# Reading a nanobody interface on an actinomycete antitoxin, mutation by mutation

The target is an antitoxin from Actinomycetes; the chain shown may be one domain of it. Antitoxins of this kind typically neutralise a partner toxin.

Target sequence: MTTLPLAEARNNLSKIVDEVERTHDAVTITRNGRPSAVVISVDDYESMMETFALLDSPEEQASLARAKEEYERGDVVTGDEMAELMRERARRETET

The binder is a nanobody, a single antibody domain that reaches its target mainly through three loops, CDR1, CDR2 and CDR3. Residues are numbered sequentially along each chain shown.

Starting binder sequence: EVQLVESGGGLVQAGGSLRLSCVASGIDIEFFLMAWYRQPPGNERDWVATIMFDETKYADSVKGRFTVSRDNAKNTLYLQMNSLEPEDTATYYCWDNLRNIWGQGTLVTVSS

In silico complex, binder last:
């Protein structure tokens, strides 16, 4: 588990974002030695929320497994493109 | 790398209890969707329970008898199984949703 103070996270923000996207892991940010925020990729967040919503149905579980396989094989670029658009939206508020 | 290792299975009489453990390494499980599945002998793998943050879901067949939880300090997922029935006999697997990684399984046998 990676835990960083806010100042260090700020200095390495691009690396942190790349790492959570690549590793599917989380980074915890502390303020005054206390956990305050966590960074995970948007793609991972959305994937987990979808899975959780469907998990009490056997038919939906089978449909979810097929959709996940298609996403991993054929539409991974689309998921990455969506996550990138959300990141660009966040960055634009400081650059325009 | 992410690894999941289940333990705690065994032989138990109907009406008894067991607690299964799944120790995770290579990832902090606190922020991620984890689940338990089971595979009865000669059958397909069936969903049992899921935990994400502090939210849980259960299959209808285990509601009120099984409880999923985790200990973030030990990076360990638990399944507390009470009021066990012969129909609960299966190999139980821990699952990491994002990486689609399964543990090796731990066998639970419930005798009449």
């Amino acid at each position: 588990m990676t835990t960083l103070p806010l100042a260090e996270a700020r200095n390495n923000l691009s690396k942190i974002v790349d790492e959570v996207e690549r590793t599917h892991d989380a980074v915890t940010i502390t303020r005054n030695g206390r956990p305050s925020a966590v960074v995970i990729s948007v793609d991972d967040y959305e994937s987990m929320m979808e899975t959780f919503a469907l998990l009490d149905s056997p038919e939906e579980q089978a449909s979810l497994a097929r959709a996940k396989e298609e996403y991993e094989r054929g539409d991974v670029v689309t998921g990455d493109e969506m996550a990138e658009l959300m990141r660009e939206r966040a960055r634009r508020e400081t650059e325009t | 790398e992410v690894q999941l290792v289940e333990s705690g299975g065994g032989l138990v009489q109907a009406g008894g209890s067991l607690r299964l453990s799944c120790v995770a390494s290579g990832i902090d499980i606190e922020f991620f969707l984890m689940a338990w599945y089971r595979q009865p002998p000669g059958n397909e793998r069936d969903w049992v329970a899921t935990i994400m943050f502090d939210e849980t879901k259960y299959a209808d067949s285990v509601k009120g008898r099984f409880t999923v939880s985790r200990d973030n300090a030990k990076n360990t997922l638990y399944l507390q199984m009470n009021s066990l029935e012969p129909e609960d006999t299966a190999t139980y697997y821990c699952w990491d949703n994002l990486r689609n990684i399964w543990g090796q399984g731990t066998l639970v046998t419930v005798s009449s």

The site combines a helix, nearby strands and connecting loops. On the target's helix, M48, T51 and F52 offer a largely nonpolar face, with D44 close by. Strand residues A26 and V38 and loop residues M1, H24, D25, I40, L55 and D56 surround it. In the starting model, binder F32 and L33 (CDR1) and M52 (CDR2) lie against the helix, K57 (CDR2) hydrogen-bonds to the backbone of target F52, and CDR3 covers the side near T51 and D44.

Everything here, structures and effects alike, is a plausible model prediction that no experiment has checked.

The reference is the best design so far. Each mutant is compared with it, and replaces it only when predicted to be better.

## D28->Y, E55->M, L98->F

Problem: The starting design is the reference. D28 in CDR1 sits against target M1, E55 in CDR2 against target F52, and L98 in CDR3 against target D44 and M48. What happens when all three become larger or less polar?

Solution: The mutant shows a predicted gain and becomes the reference, now carrying Y28, M55 and F98. The modelled pose shifts. Y28 meets target T28 and P35, M55 stays on F52, and F98 reaches D25, A26, I40 and D44. F32 gives up some contacts as I27 picks up M1. Uncharged side chains probably suit the nonpolar patches better, but the three mutations can't be separated here.

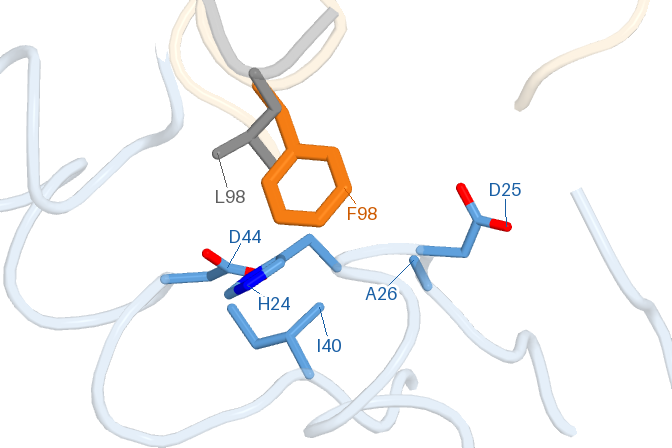
Close-up of L98->F with target residues H24, D25, A26, I40 and D44; the old side chain is gray, the new one orange and the target's residues blue. Here and below, any dashes link polar atoms that lie close in one sampled model; a bond that most other predictions lack is treated as absent in the text.

## N97->Q

Problem: N97, in CDR3, rests on target T51. Glutamine keeps the same amide group on a longer side chain. Does the extra length matter?

Solution: It is predicted to boost binding, and Q97 joins the reference. The new side chain still meets T51 and now also touches target M48, while F32 loses its contact with V38. The likely reason is reach: the longer side chain extends to a second helix residue.

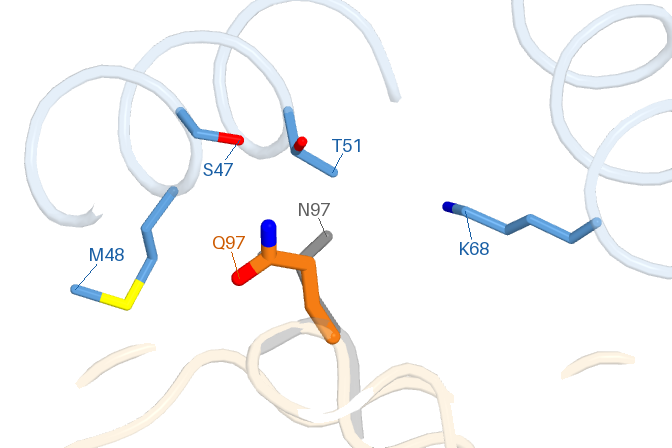
Close-up of N97->Q with target residues S47, M48, T51 and K68.

## M52->L

Problem: M52, in CDR2, lies against target M48, M49 and F52. Leucine is also nonpolar but is branched and less flexible. Will the helix notice?

Solution: Predicted binding is essentially unchanged, so the reference keeps M52. L52 touches the same three target residues, and F32 regains V38. Either nonpolar side chain seems able to fill this spot.

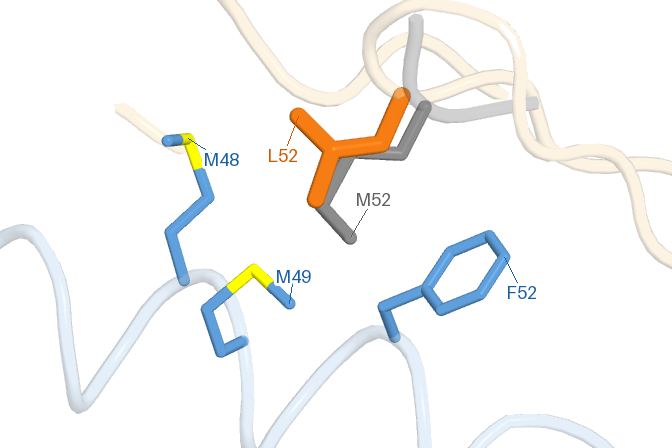
Close-up of M52->L with target residues M48, M49 and F52.

## I27->V, Y28->F, F98->D

Problem: In the reference, I27 sits on target M1, Y28 spans M1, T28 and P35, and F98 covers D25, A26, I40 and D44. The mutant trims I27, removes the hydroxyl of Y28 and puts an acid at 98. How does it compare?

Solution: The predicted loss is large, and the reference stands. The model no longer settles on a trustworthy placement, so no new contacts can be read. An acid at 98 would face target D25 and D44, and like charges repel. That is a reasonable suspicion, though the mutations were made together.

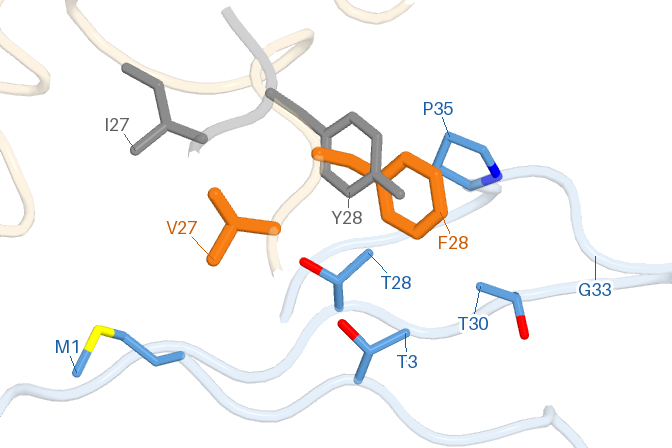
Close-up of I27->V and Y28->F with target residues M1, T3, T28, T30, G33 and P35.

## L33->E

Problem: L33, in CDR1, nestles among target M48, T51, F52 and L55. What does a negative charge do in that position?

Solution: Predicted binding drops sharply, and L33 stays. E33 only grazes M48, T51 and F52. Around it, W95 loses T51 and Q97 loses M48; a new hydrogen bond from Y37 to the backbone of target Q61 does not make up for this. A charged side chain is probably a poor match for this mostly nonpolar pocket.

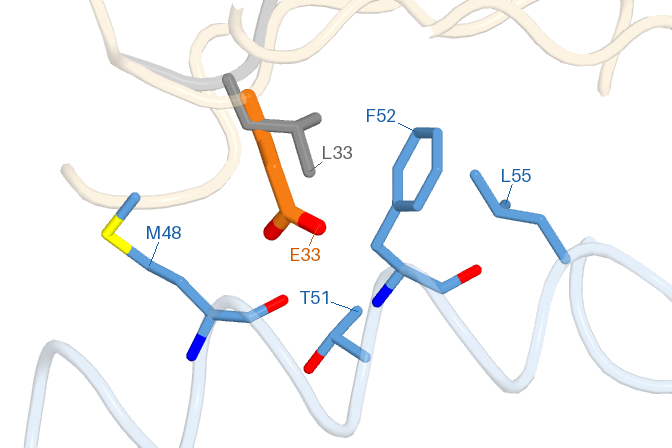
Close-up of L33->E with target residues M48, T51, F52 and L55.

## L33->V, N100->F

Problem: Here L33, with the same four target neighbours, becomes the shorter but still nonpolar valine. N100 in CDR3, which has only a glancing contact with target K68, becomes phenylalanine. Is staying nonpolar at 33 enough?

Solution: A large predicted loss follows, and neither mutation is kept. Neither V33 nor F100 holds a lasting contact with the target, and W95 again loses T51. Valine may be too short to reach the helix, but F100 could share the blame.

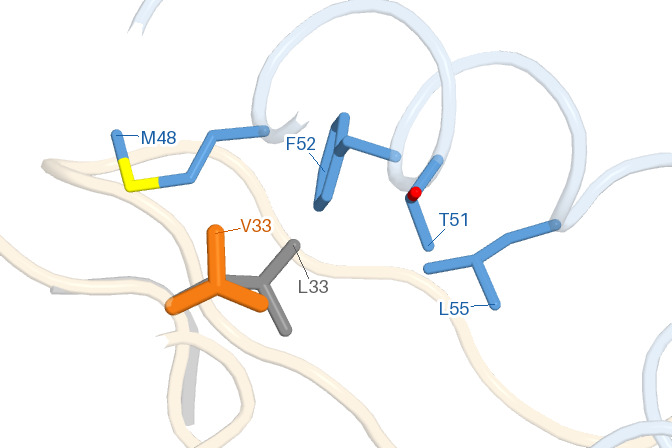
Close-up of L33->V with target residues M48, T51, F52 and L55.

## T50->G

Problem: T50, in CDR2, sits against target F52 and L55. Glycine has no side chain beyond a hydrogen. What does removing the threonine side chain cost, or buy?

Solution: This mutant is predicted to bind better, and G50 enters the reference. Contacts alone don't explain it: G50 merely brushes F52 and L55, and L33 loses L55. One possibility is that the loop lies close to the target here and benefits from less bulk.

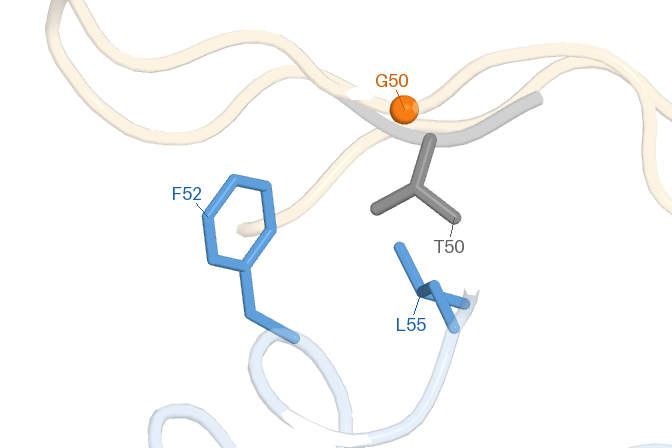
Close-up of T50->G with target residues F52 and L55.

## I27->E

Problem: I27, in CDR1, rests on target M1. How does a glutamate fare there?

Solution: It is predicted to diminish binding, so I27 remains. E27 keeps only a faint touch on M1, and K57 loses its packing against target D56, while F32 gains M48. A charged group is likely a weaker partner than isoleucine for methionine's nonpolar side chain.

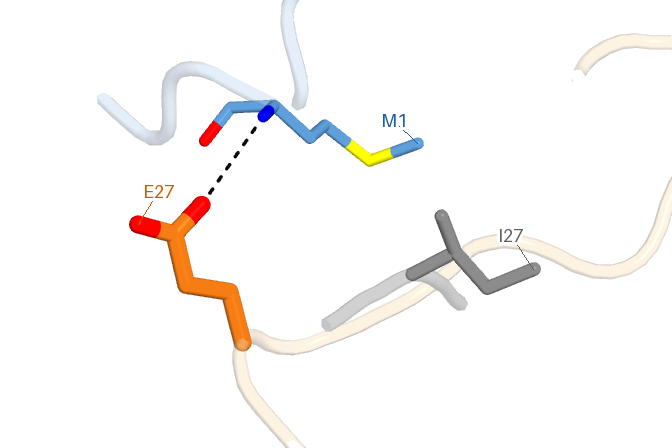
Close-up of I27->E with target residue M1, the old binder laid onto the new pose.

## G26->R, G50->R, F98->A

Problem: G26 in CDR1 lightly touches target M1, G50 lightly touches F52 and L55, and F98 still covers D25, A26, I40 and D44. Two glycines become long, positively charged arginines, and the aromatic ring at 98 shrinks to a methyl group. Where does that leave the mutant?

Solution: Far behind the reference, by prediction, and all three mutations are dropped. No reliable placement emerges, so the new contacts stay unknown. Added bulk at the glycines and the lost ring at 98 could each contribute; this mutant cannot apportion the loss.

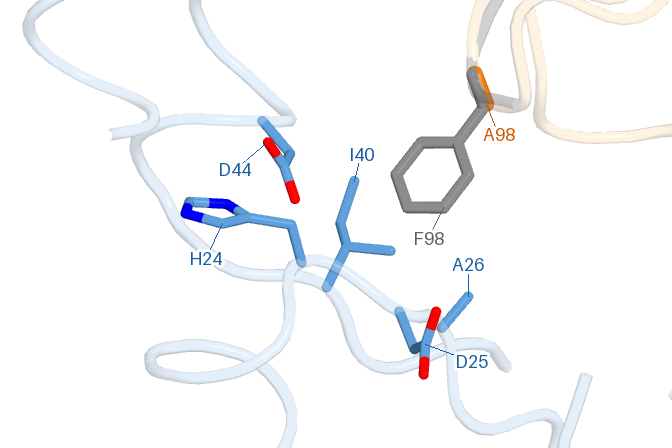
Close-up of F98->A with target residues H24, D25, A26, I40 and D44, the variant laid onto the earlier design's pose.

## I27->Y, G50->I

Problem: I27 sits on target M1, and G50 brushes F52 and L55. Both now receive larger side chains, with a nonpolar one at 50. Can isoleucine make use of those two neighbours?

Solution: I50 does settle against both F52 and L55, yet the mutant shows a large predicted loss. The reference is unchanged. Y27 has no lasting contact with the target, so the link to M1 is gone. Tyrosine's size may not suit position 27, though I50 could also be at fault.

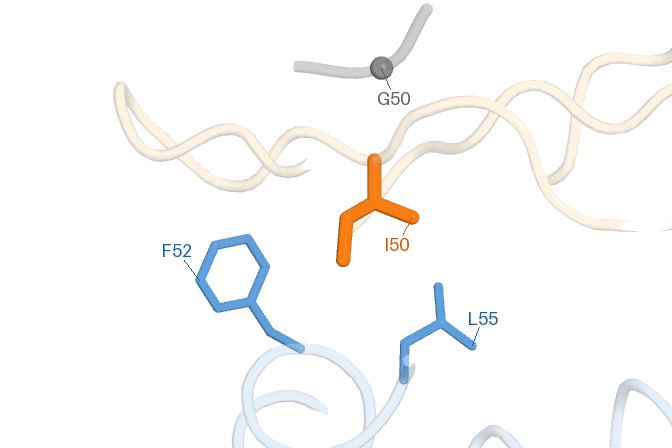
Close-up of G50->I with target residues F52 and L55.

## Q97->Y, F98->L, R99->G

Problem: Three neighbours in CDR3 change together. Q97 touches target M48 and T51, F98 covers D25, A26, I40 and D44, and R99 forms a salt bridge with D25. What becomes of the loop's grip?

Solution: The mutant is predicted to be much weaker, and CDR3 stays as it was. Y97 gains plenty, including side-chain hydrogen bonds to S47 and T51 and a backbone hydrogen bond to K68. But L98 keeps only D44, G99 touches nothing lastingly, and W95 loses T51. Glycine has no charge with which to pair with D25, one likely part of a loss that the three mutations share.

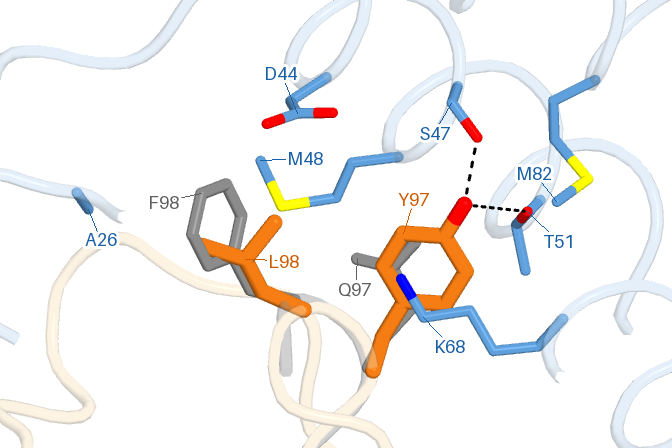
Close-up of Q97->Y and F98->L with target residues A26, D44, S47, M48, T51, K68 and M82.

## Y28->H, L33->F

Problem: Y28 rests on target T28 and P35, and L33 on M48, T51 and F52. Both new side chains are aromatic. Is a ring welcome at 33?

Solution: The pair brings a predicted loss, and the reference keeps Y28 and L33. Direct contacts look healthy: H28 holds T28 and P35, and F33 even adds L55. Meanwhile K57 loses its salt bridge with D56. Phenylalanine's extra bulk may disturb the surroundings, but the mutant doesn't show which mutation matters.

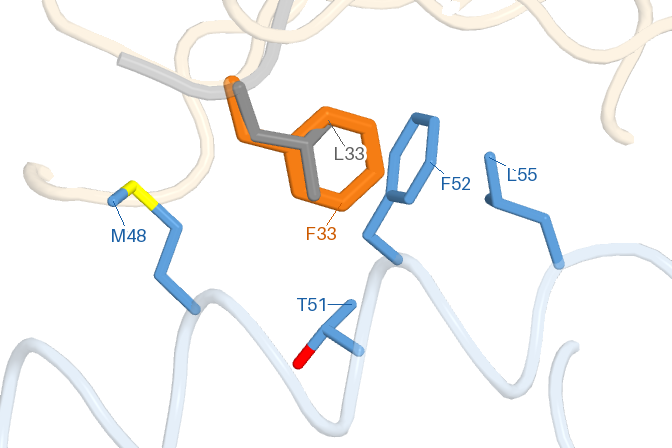
Close-up of L33->F with target residues M48, T51, F52 and L55.

## K57->Y, N100->W

Problem: K57, in CDR2, hydrogen-bonds through its side chain to the backbone of target F52 and A53 and forms a salt bridge with D56. N100 has no lasting contact. What if both become large aromatics?

Solution: A steep predicted loss results, and neither is adopted. The model gives no dependable pose to inspect. Tyrosine lacks the positive charge needed to pair with D56, which may explain part of the result; W100's share is unknown.

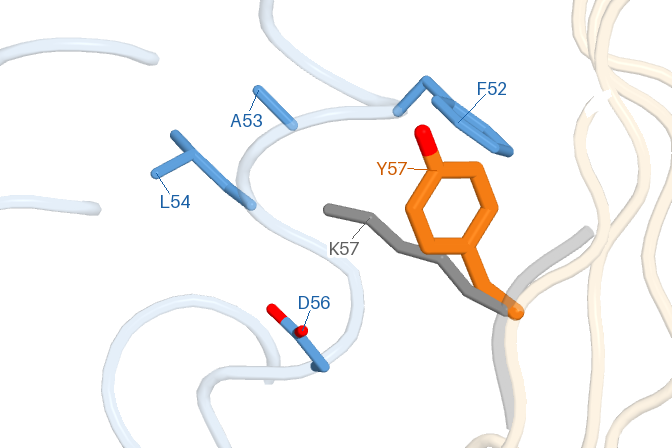
Close-up of K57->Y with target residues F52, A53, L54 and D56, the variant laid onto the earlier design's pose.

## I27->S, F31->V, L33->G

Problem: CDR1 is pared back at three points. I27 sits on target M1, F31 on P35, S36 and V38, and L33 on M48, T51 and F52. How much does the loop depend on them?

Solution: Heavily, as a group: the predicted loss is large, and all three originals stay. S27 scarcely meets M1, V31 keeps only V38, and G33 has no lasting contact. R99 also loses its salt bridge with D25. Smaller side chains probably leave nonpolar target surface uncovered, with no way to rank the three.

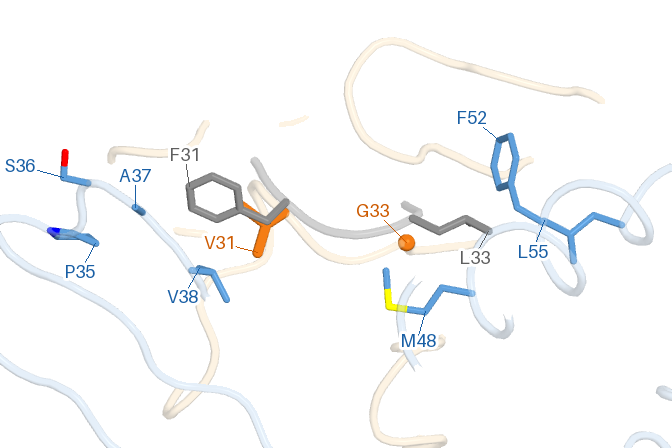
Close-up of F31->V and L33->G with target residues P35, S36, A37, V38, M48, F52 and L55.

## F98->L

Problem: F98 touches target D25, A26, I40 and D44. Leucine now replaces it alone. Does position 98 need a ring, or just something nonpolar?

Solution: Leucine is predicted to weaken binding, so F98 stays. L98 retains only D44, and neither F32's renewed contact with V38 nor a hydrogen bond from Q97 to S47 compensates. The larger aromatic side chain probably covers more of this surface.

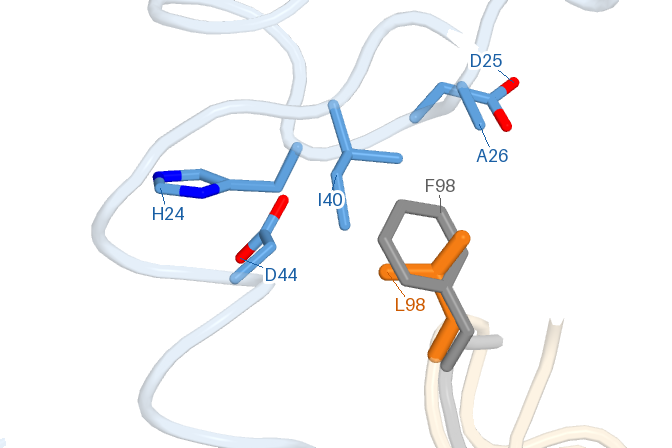
Close-up of F98->L with target residues H24, D25, A26, I40 and D44.

## Y28->A

Problem: Y28 rests on target T28 and P35. Alanine removes nearly all of that side chain. What is the tyrosine worth?

Solution: Very little, according to the model: predicted binding holds level, and the reference keeps Y28. A28 still touches P35, while F32 picks up V38 and F53 picks up M48. Those small gains may offset the lost tyrosine contact.

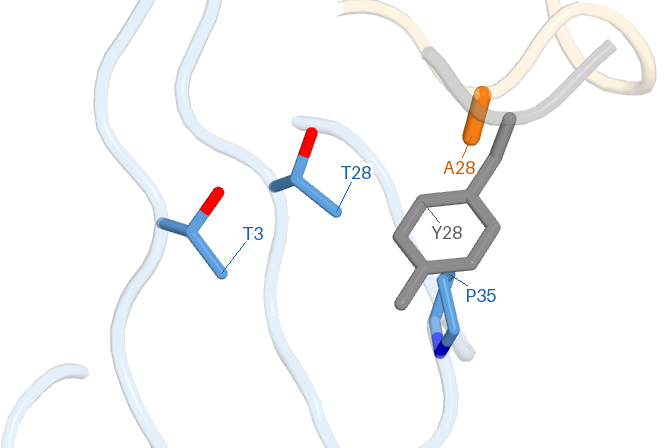
Close-up of Y28->A with target residues T3, T28 and P35.

## E30->Q, R99->L

Problem: E30, in CDR1, has no lasting contact with the target, and R99 holds its salt bridge with D25. The mutant neutralises both. Can it afford to lose the salt bridge?

Solution: It can, with a predicted gain, and Q30 and L99 enter the reference. L99 sits on target M1, F98 reaches M1 as well, F53 gains M48, and Q30 just grazes P35. Nonpolar contact with M1 may repay the lost charge pair, though the two mutations were not tested apart.

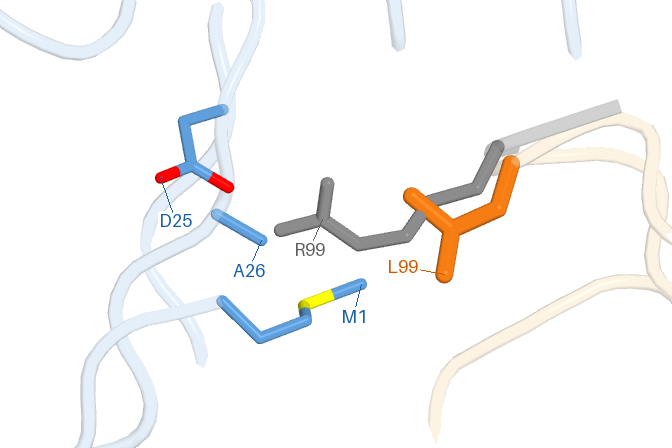
Close-up of R99->L with target residues M1, D25 and A26.

## The best design

This last mutant is the best overall, with a large predicted gain over the starting design. It carries D28->Y, E30->Q, T50->G, E55->M, N97->Q, L98->F and R99->L.

Final binder sequence: EVQLVESGGGLVQAGGSLRLSCVASGIYIQFFLMAWYRQPPGNERDWVAGIMFDMTKYADSVKGRFTVSRDNAKNTLYLQMNSLEPEDTATYYCWDQFLNIWGQGTLVTVSS

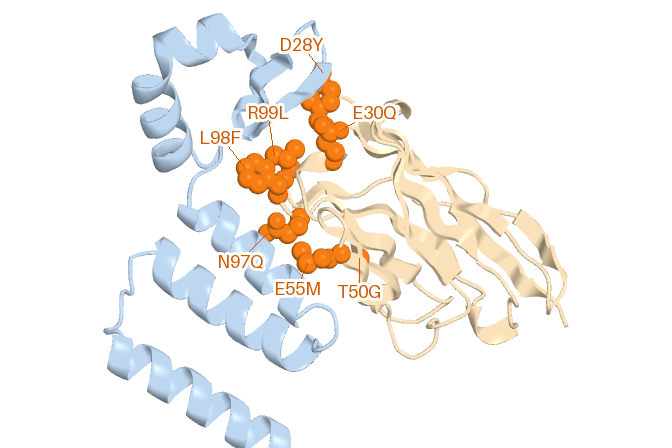
The whole final complex, with the target pale blue, the binder pale orange and the side chains that differ from the start shown as orange spheres.

## What this target wants from a binder

The predictions favor a nonpolar core facing the target's helix. L33 is central, set against M48, T51 and F52. Glutamate alone there costs a great deal, and valine, phenylalanine and glycine all appear in losing combinations. Beside it, position 52 accepts methionine or leucine equally.

In CDR3, they favor phenylalanine at 98, over D25, A26, I40 and D44; leucine alone is weaker. Glutamine at 97 improves on asparagine by reaching both M48 and T51. Leucine at 99 looks promising beside M1, but its benefit is tied to E30->Q.

At the edges, I27 suits M1, and a charge there is predicted to hurt. K57 is worth keeping for its hydrogen bonds and its salt bridge with D56, although its replacement was tested only alongside another mutation. Position 28 is tolerant, since alanine matches tyrosine. Position 50 favors glycine over threonine, and larger residues there appear only in losing combinations.

What to avoid, then, is charge against the nonpolar helix face, a small side chain at 98, and bulk at 50. Judge a mutation by the whole interface too: new contacts at one position often accompany losses elsewhere.